# An antibody Fv at the surface of GspB

The starting design was an antibody Fv set against the strands and loops of a type II secretion system protein from Pseudomonadota that contains the GspB C-terminal domain.

Target sequence: MRFSDLPVEVQVEIPKLQITVHAYSPVPKERLVGINDLLLREGGSVSPDLKLEQITPDGMVMTYKGYRFRRGVR

Starting design: VH: EVQLQQPGPVLVKPGPSVKISCKASGFTSTGRLMHWVKQSHGKSLEWIGLVSLKNGLTYYNQQFKGKATLTVDTSSSTAYMDLNSLTSEDSAVYYCTRRLQLDTYKYVWGTGTTVTVSS VL: QIVLTQSPALMAASPGEKVTITCSVSSSVDDSYFHWYQQKSETSPKPWIYGASNLASGVPVRFSGSGSGTSYSLTISSMEAEDAATYYCQQTDKNPRTFGGGTKLEIK

Co-folded model of the target and the binder:
């Protein structure tokens, strides 16, 4: 599901995400995303409840309190 | 009194390397990205890359891969840039810069280090 | 990479004159990621306008910024001597981050 498809009460809990880097590669260990001035690989955490699950060619998949959602680079 | 302190001017010979420090003080958060920027005389600013002050991960402008190496010592809140294989084209002022805080676009710039590469 | 072309490269203005500096971007960028810096001799660049139109802290209200996509401008409604400096545009929408070549603004 996209971020906009999440329940509204869930959307307001997730802070605004500013993406500074989005580097995709077919080689997983070369993938990198900069989120809210943090630099993360797949499996990294933005906060205790907000995790970067997967980096995709056009964005990423994240999880927040059991909700799995996707978003673009923007 | 937020500061990014860099060393004063350095004069070096072509060929070896130089390491420039950027010590952060007065910031309320420590897990932020430190960017590095080159300003050559008579030329524009060039973004070199960034390093995470939290985990040391880096991301480089392709033009500077192999030339610059960005590192961090989290215990001293100090970022470093190492320039190798120095030529006269590396002569420039080098700045470090980072966000003051996450929710604003307010960057603090270092004092700048002038590197002069001469024979 | 995205090329930013500033115009003019050098200009002068008398006190009280309106000044407009332009920055052309080689492909469209989000204006939230377009910025201006002021740099005076022997100092580091200072953030001046961020997100195309928002003044940084301490910037006089005579400054304004506008634009979107591939065309941006910085305007001084009434030139003052302290405004003499070099101004750089920057985009941070696409990596590598890139800067314009600068506009040196002198006081007549």
């Amino acid at each position: 599901m996209r971020f906009s498809d999440l329940p509204v009460e869930v959307q307001v809990e997730i802070p605004k995400l500013q993406i500074t880097v989005h580097a995709y590669s077919p080689v997983p260990k070369e993938r990198l995303v900069g989120i809210n001035d943090l630099l993360l690989r797949e499996g990294g955490s933005v906060s205790p409840d907000l995790k970067l699950e997967q980096i995709t060619p056009d964005g990423m998949v994240m999880t927040y309190k059991g909700y799995r959602f996707r978003r673009g680079v923007r | 009194e937020v500061q990014l302190q860099q060393p004063g001017p350095v004069l070096v010979k072509p060929g070896p390397s130089v390491k420039i420090s950027c010590k952060a003080s007065g910031f309320t958060s420590t897990g932020r990205l430190m960017h590095w920027v080159k300003q050559s005389h008579g030329k524009s600013l060039e973004w070199i890359g960034l390093v995470s002050l939290k985990n040391g991960l880096t991301y480089y402008n392709q033009q500077f891969k192999g030339k610059a190496t960005l590192t961090v010592d989290t215990s001293s809140s100090t970022a470093y840039m190492d320039l190798n294989s120095l030529t006269s084209e590396d002569s420039a002022v080098y700045y470090c810069t980072r966000r003051l805080q996450l929710d604003t676009y307010k960057y603090v710039w270092g004092t700048g280090t002038t590197v002069t590469v001469s024979s | 990479q995205i090329v930013l072309t500033q115009s003019p490269a050098l200009m002068a203005a008398s006190p009280g004159e309106k000044v407009t500096i332009t920055c052309s971007v080689s492909s469209s960028v989000d204006d939230s990621y377009f910025h201006w810096y002021q740099q005076k001799s022997e100092t580091s660049p200072k953030p001046w306008i961020y997100g195309a139109s928002n003044l940084a802290s301490g910037v006089p209200v005579r400054f304004s910024g506008s634009g979107s996509g591939t065309s941006y401008s910085l305007t001084i409604s009434s030139m003052e001597a302290e405004d003499a400096a070099t101004y750089y545009c920057q985009q941070t929408d696409k990596n590598p981050r890139t800067f314009g070549g600068g506009t040196k603004l002198e006081i007549k």

Numbering runs sequentially along each chain, and antibody residues are marked VH or VL. In CDR-H2, VH Leu50, Leu57 and Tyr59 covered a hydrophobic patch around target Val21 and Leu39. VH Arg32, Leu33 and Arg99 gathered around target Asp37, while VL Asn95 reached target Thr20.

All structures and binding effects here were computed, and none was measured. Each candidate was made from, and compared with, the best design so far, called the reference.

## CDR-H2 and CDR-L3 along the target's strands

The first candidate carried VH Ser52Thr in CDR-H2, where serine only grazed target Leu39. Predicted binding was much weaker, and the starting design remained the reference. No reliable pose emerged, but the extra methyl group may have been hard to accommodate as the Fv then sat.

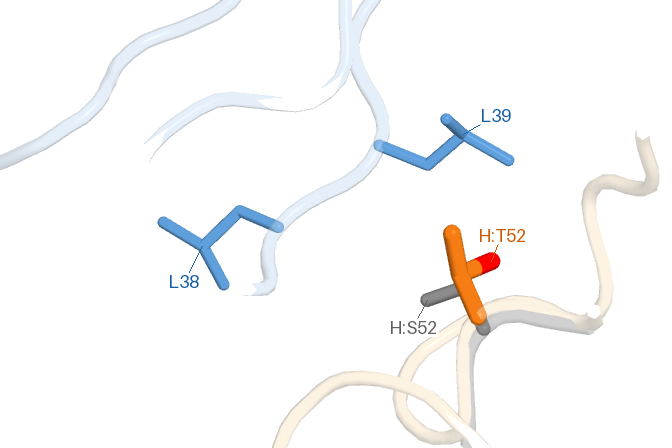
VH Ser52Thr laid onto the earlier design's pose, with the old side chain gray, the new one orange, and target Leu38 and Leu39 blue. These views use one predicted model apiece and draw its polar contacts as dashes; only those that persist from model to model count as bonds in the text.

In CDR-L3, VL Asn95Tyr replaced a residue that hydrogen-bonded to the backbone of target Thr20. This substitution was predicted to weaken binding and was dropped. The Fv's placement became uncertain, perhaps because the rigid ring was too bulky beside that strand.

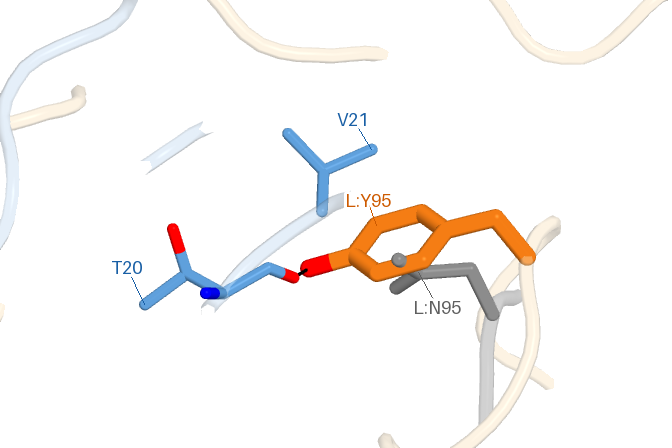
VL Asn95Tyr beside target Thr20 and Val21.

VH Tyr59Trp enlarged a CDR-H2 ring that rested on target Val21, Ala23 and Leu32. Predicted binding was far weaker, so tyrosine stayed. Without a dependable pose, poor fit of the larger ring was only a possible explanation.

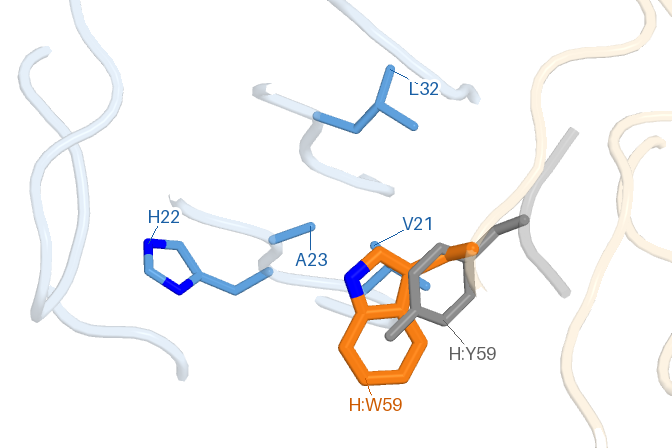
VH Tyr59Trp with target Val21, His22, Ala23 and Leu32.

## CDR-L1 and the target's Lys16 loop

VL Ser32Asp put a negative charge where serine had made no consistent contact with the target. It was predicted to strengthen binding, and this candidate became the reference. The aspartate formed a salt bridge with target Lys16, and VH Arg32 gained a hydrogen bond to the backbone of target Asn36. The charge pair probably helped by adding an attraction at a previously idle position.

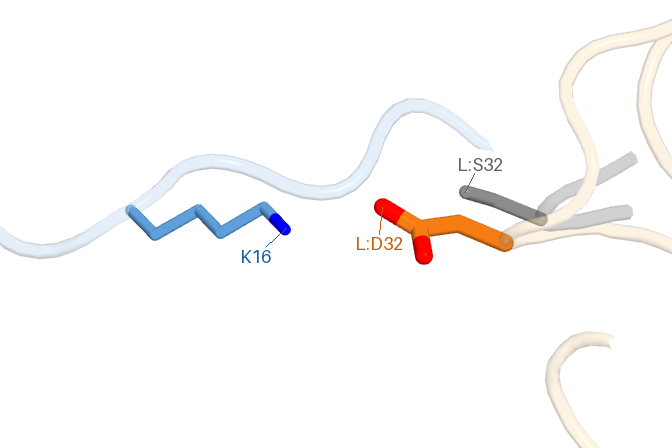
VL Ser32Asp and target Lys16.

## VH across the hydrophobic patch and the target's Asp37 loop

Next came VH Leu50Phe, at a CDR-H2 leucine lying against target Leu39. Predicted binding became much weaker, and leucine was retained. The complex could not be modelled with confidence; the broader phenyl ring may have crowded a space that suited leucine.

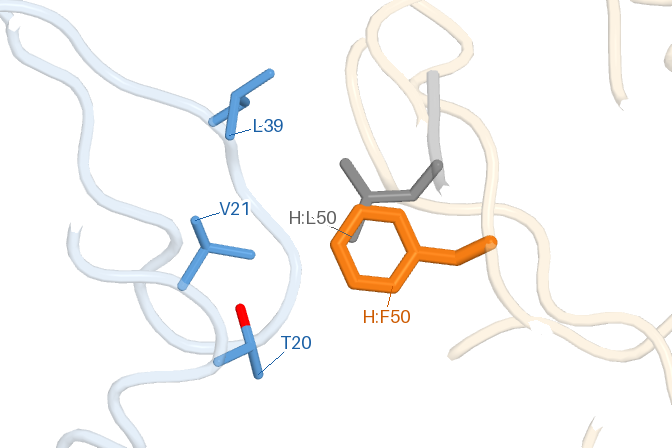
VH Leu50Phe near target Thr20, Val21 and Leu39.

VH Tyr59Ile exchanged the ring, which in this reference touched target Val21 and Ala23, for a branched aliphatic chain. The substitution was predicted to weaken binding greatly and was set aside. It gave no trustworthy pose, but the outcome suggested that hydrophobicity alone could not replace tyrosine's shape and reach.

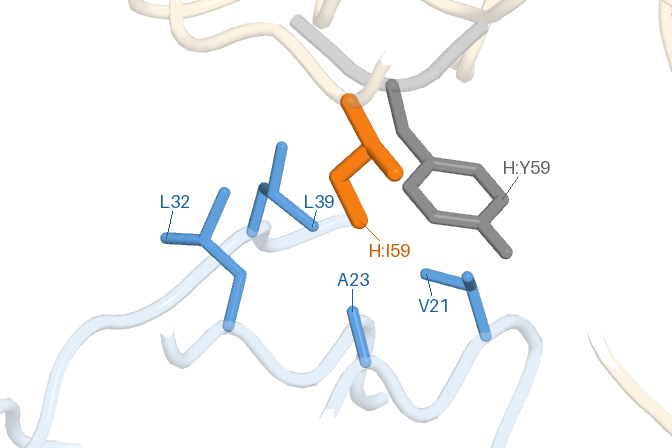
VH Tyr59Ile with target Val21, Ala23, Leu32 and Leu39.

In CDR-H1, VH Arg32His altered the residue that leaned on target Asp37 and hydrogen-bonded to the backbone of target Asn36. With predicted binding far weaker, the reference stood. The new contacts were uncertain, though histidine, shorter and mostly neutral, probably could not match arginine's reach or charge beside this acidic site.

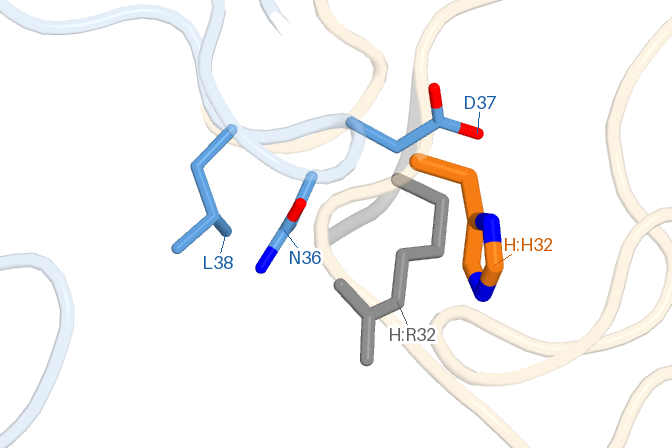
VH Arg32His beside target Asn36, Asp37 and Leu38.

VH Tyr59Trp was then tried with VL Asp32 present, again replacing the ring over target Val21 and Ala23. Predicted binding was weaker, and the candidate was not kept. Tryptophan touched only target Val21. Hydrogen bonds from VH Arg32 to target Asn36 and from VH Arg99 to target Gln18 disappeared. New contacts, including salt bridges from VH Arg32 to target Asp37 and VL Asp30 to target Lys16, apparently did not compensate for a poorer fit.

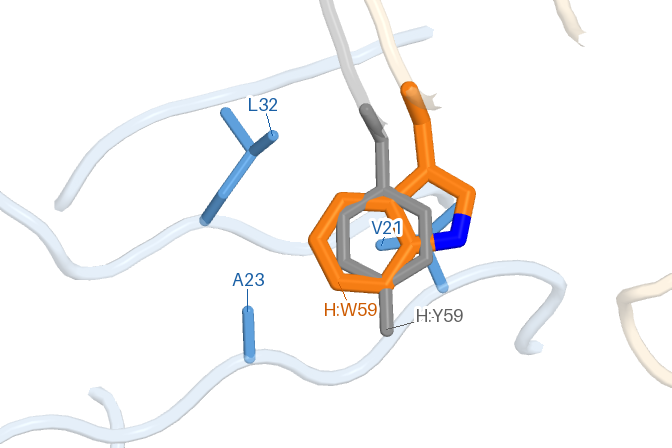
VH Tyr59Trp with target Val21, Ala23 and Leu32.

VH Tyr59Gly removed the side chain covering target Val21 and Ala23 altogether. This was predicted to weaken binding sharply, and tyrosine again stayed. No convincing pose was found. Since larger, aliphatic and absent side chains all fared poorly, the patch seemed to prefer a flat ring of tyrosine's size.

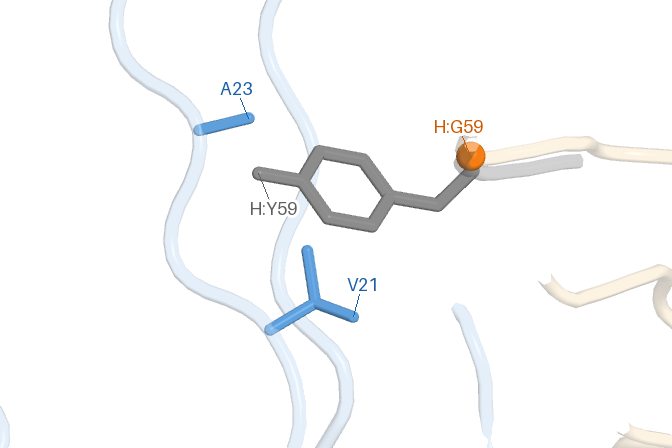
VH Tyr59Gly laid onto the earlier design's pose, with target Val21 and Ala23.

VH Leu33Ser placed a small polar residue in CDR-H1, where leucine had pressed against target Asp37. Predicted binding was stronger, making this the new reference. Serine hydrogen-bonded to the backbone of target Asp37, and the pose shifted. VH His35 gained a hydrogen bond to the same aspartate, VH Arg32 reached target Leu38, and VL Asp30 paired with target Lys16. Some contacts, to target Gln18, Asn36 and Arg74, were lost. Removing nonpolar bulk beside a charged residue probably let the Fv settle into a better polar network.

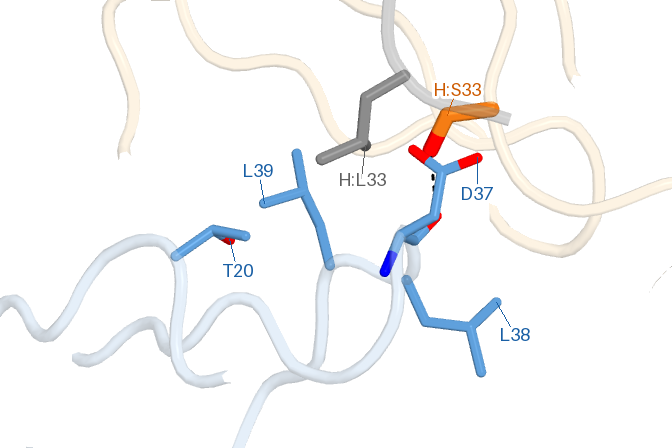
VH Leu33Ser with target Thr20, Asp37, Leu38 and Leu39.

## CDR-L3 beside target Gln18 and Thr20

VL Asn95Met changed a residue that now lay against target Thr20 and shared a main-chain hydrogen bond with it. The substitution was predicted to strengthen binding and was carried forward. Methionine kept the packing without that bond, so the contacts did not readily explain the gain. Its flexible chain may have fitted the threonine's methyl group better than asparagine or tyrosine, although tyrosine was tried in an earlier design.

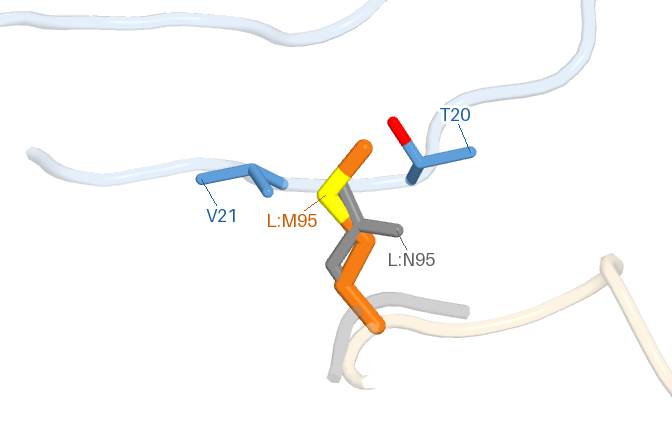
VL Asn95Met beside target Thr20 and Val21.

Nearby, VL Thr92Asn altered a residue whose backbone hydrogen-bonded to target Gln18. Predicted binding was essentially unchanged, and the reference kept threonine. The bond survived, presumably because it did not depend on the side chain. New hydrogen bonds from VL Lys94 and Met95 to the target backbone at Ile19 and Thr20 brought no clear benefit.

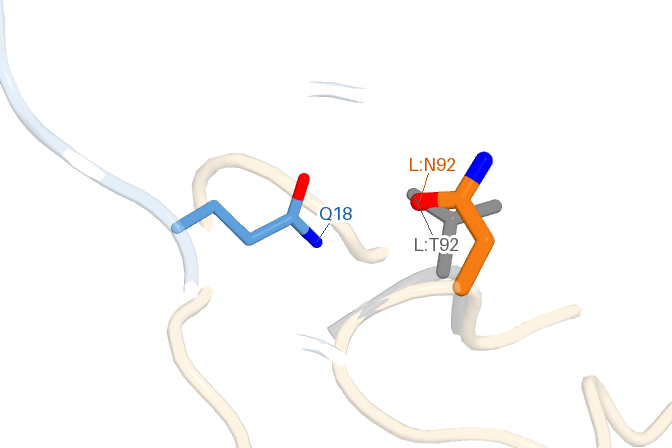
VL Thr92Asn and target Gln18.

## CDR-H1 and CDR-H2 along target Asp37 to Arg41

VH Ser33Gly removed the side chain that bonded to the backbone of target Asp37. Weaker predicted binding left serine in place. Glycine bonded through its own backbone instead, but VH Arg32 lost its hydrogen bond to target Asn36 and its packing with target Asp37, and VL Asp30 lost its salt bridge. Despite some new contacts, the missing hydroxyl and added flexibility may have loosened the network.

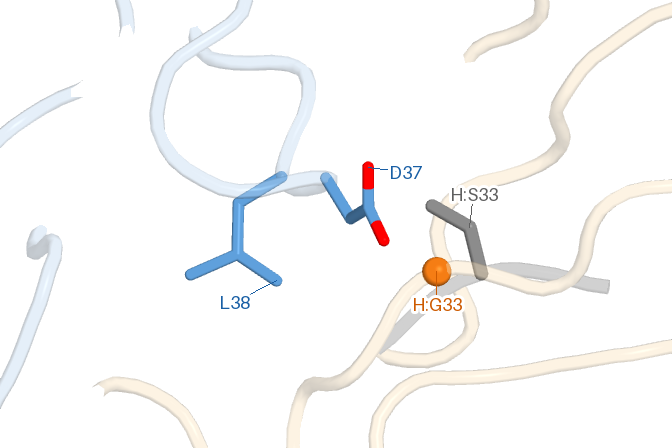
VH Ser33Gly beside target Asp37 and Leu38.

VH Leu57Phe introduced a ring where leucine spanned target Leu39, Leu40 and Arg41. It was predicted to weaken binding severely and was discarded. The pose was unresolved, but the stiffer side chain plausibly could not follow this surface.

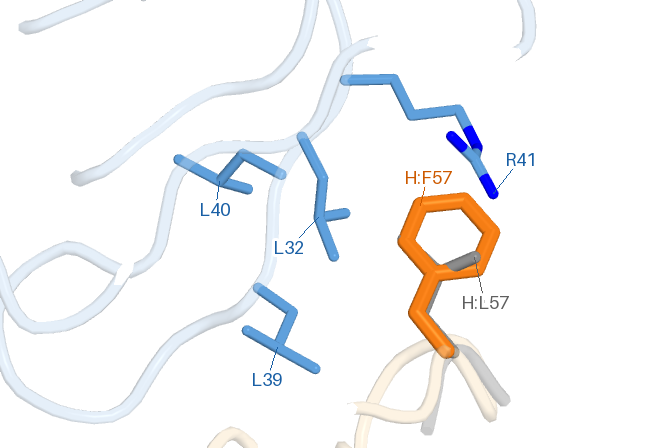
VH Leu57Phe with target Leu32, Leu39, Leu40 and Arg41.

VH Ser52Thr returned on the current reference, where serine still only brushed target Leu39. This time predicted binding was stronger, and the candidate became the reference. Threonine nestled against target Leu38 and hydrogen-bonded to the backbone of target Leu39. VH Ser33 added packing with target Asp37, and VH Lys54 bonded to the backbone of target Ser45. The shift accompanying VH Leu33Ser may have made room for threonine, though both VL substitutions had also arrived since the first attempt.

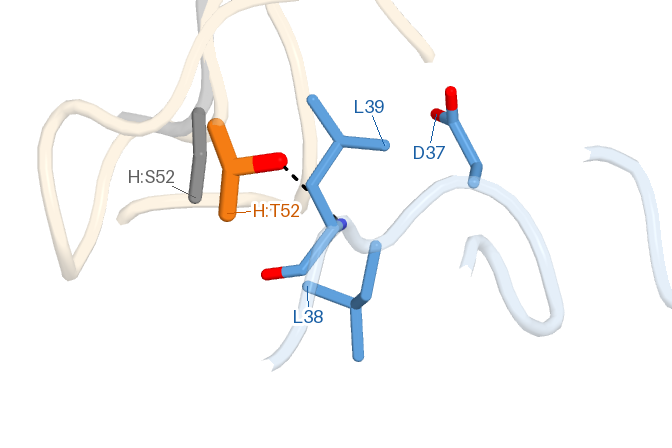
VH Ser52Thr beside target Asp37, Leu38 and Leu39.

VH Leu57Ile moved the branch point of the side chain lying across target Leu39, Leu40 and Arg41. Predicted binding was far weaker, so leucine remained. Isoleucine reached only target Leu39, while VH Lys54 and Asn55 lost their hydrogen bonds to the target backbone. Together with the phenylalanine result, this suggested that leucine's particular shape helped seat CDR-H2.

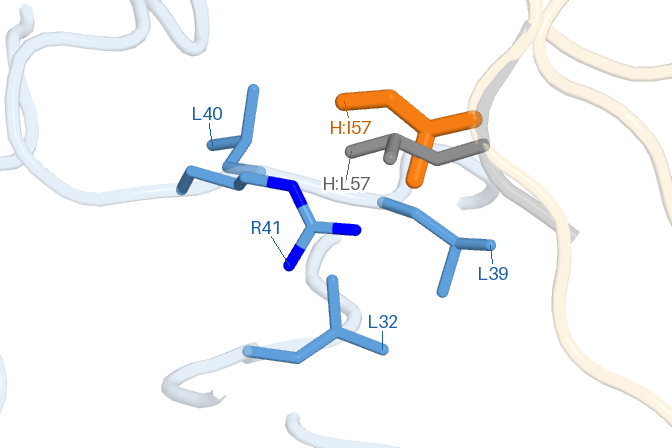
VH Leu57Ile with target Leu32, Leu39, Leu40 and Arg41.

## The whole interface

The best design combined VH Leu33Ser and Ser52Thr with VL Ser32Asp and Asn95Met. Its predicted binding was far stronger than that of the starting design, and its interface was modelled with confidence.

Final design: VH: EVQLQQPGPVLVKPGPSVKISCKASGFTSTGRSMHWVKQSHGKSLEWIGLVTLKNGLTYYNQQFKGKATLTVDTSSSTAYMDLNSLTSEDSAVYYCTRRLQLDTYKYVWGTGTTVTVSS VL: QIVLTQSPALMAASPGEKVTITCSVSSSVDDDYFHWYQQKSETSPKPWIYGASNLASGVPVRFSGSGSGTSYSLTISSMEAEDAATYYCQQTDKMPRTFGGGTKLEIK

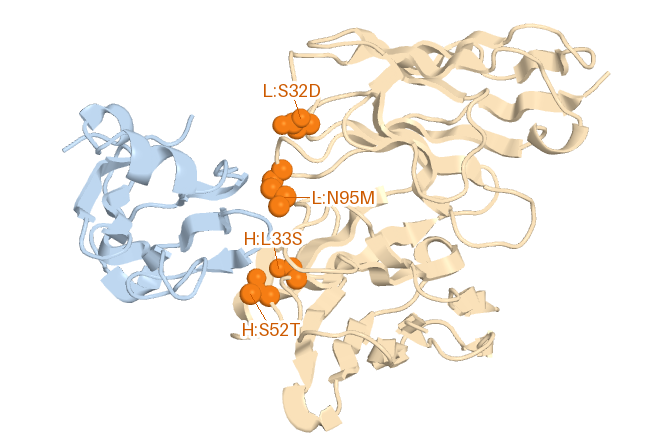
The final complex, with the target pale blue, the Fv pale orange, and side chains that differ from the start as orange spheres.

On the target's hydrophobic strands, the predictions favored closely matched shapes: leucines at VH 50 and 57 around target Leu39, tyrosine at VH 59 over target Val21, and flexible methionine at VL 95 against target Thr20. Threonine at VH 52 added packing and a hydrogen bond, but was favored only after other positions had changed.

At the target's loops, they favored polar and charged partners. Target Asp37 was surrounded by VH Arg32, the small hydroxyl-bearing VH Ser33 and VH His35, with salt bridges from VH Arg99 and VL Arg97. Target Lys16 paired with aspartates at VL 30 and 32.

The predictions argued against aromatic bulk at VH 50, VH 57 and VL 95, isoleucine at VH 57, histidine at VH 32, glycine at VH 33, and every tested replacement of VH Tyr59.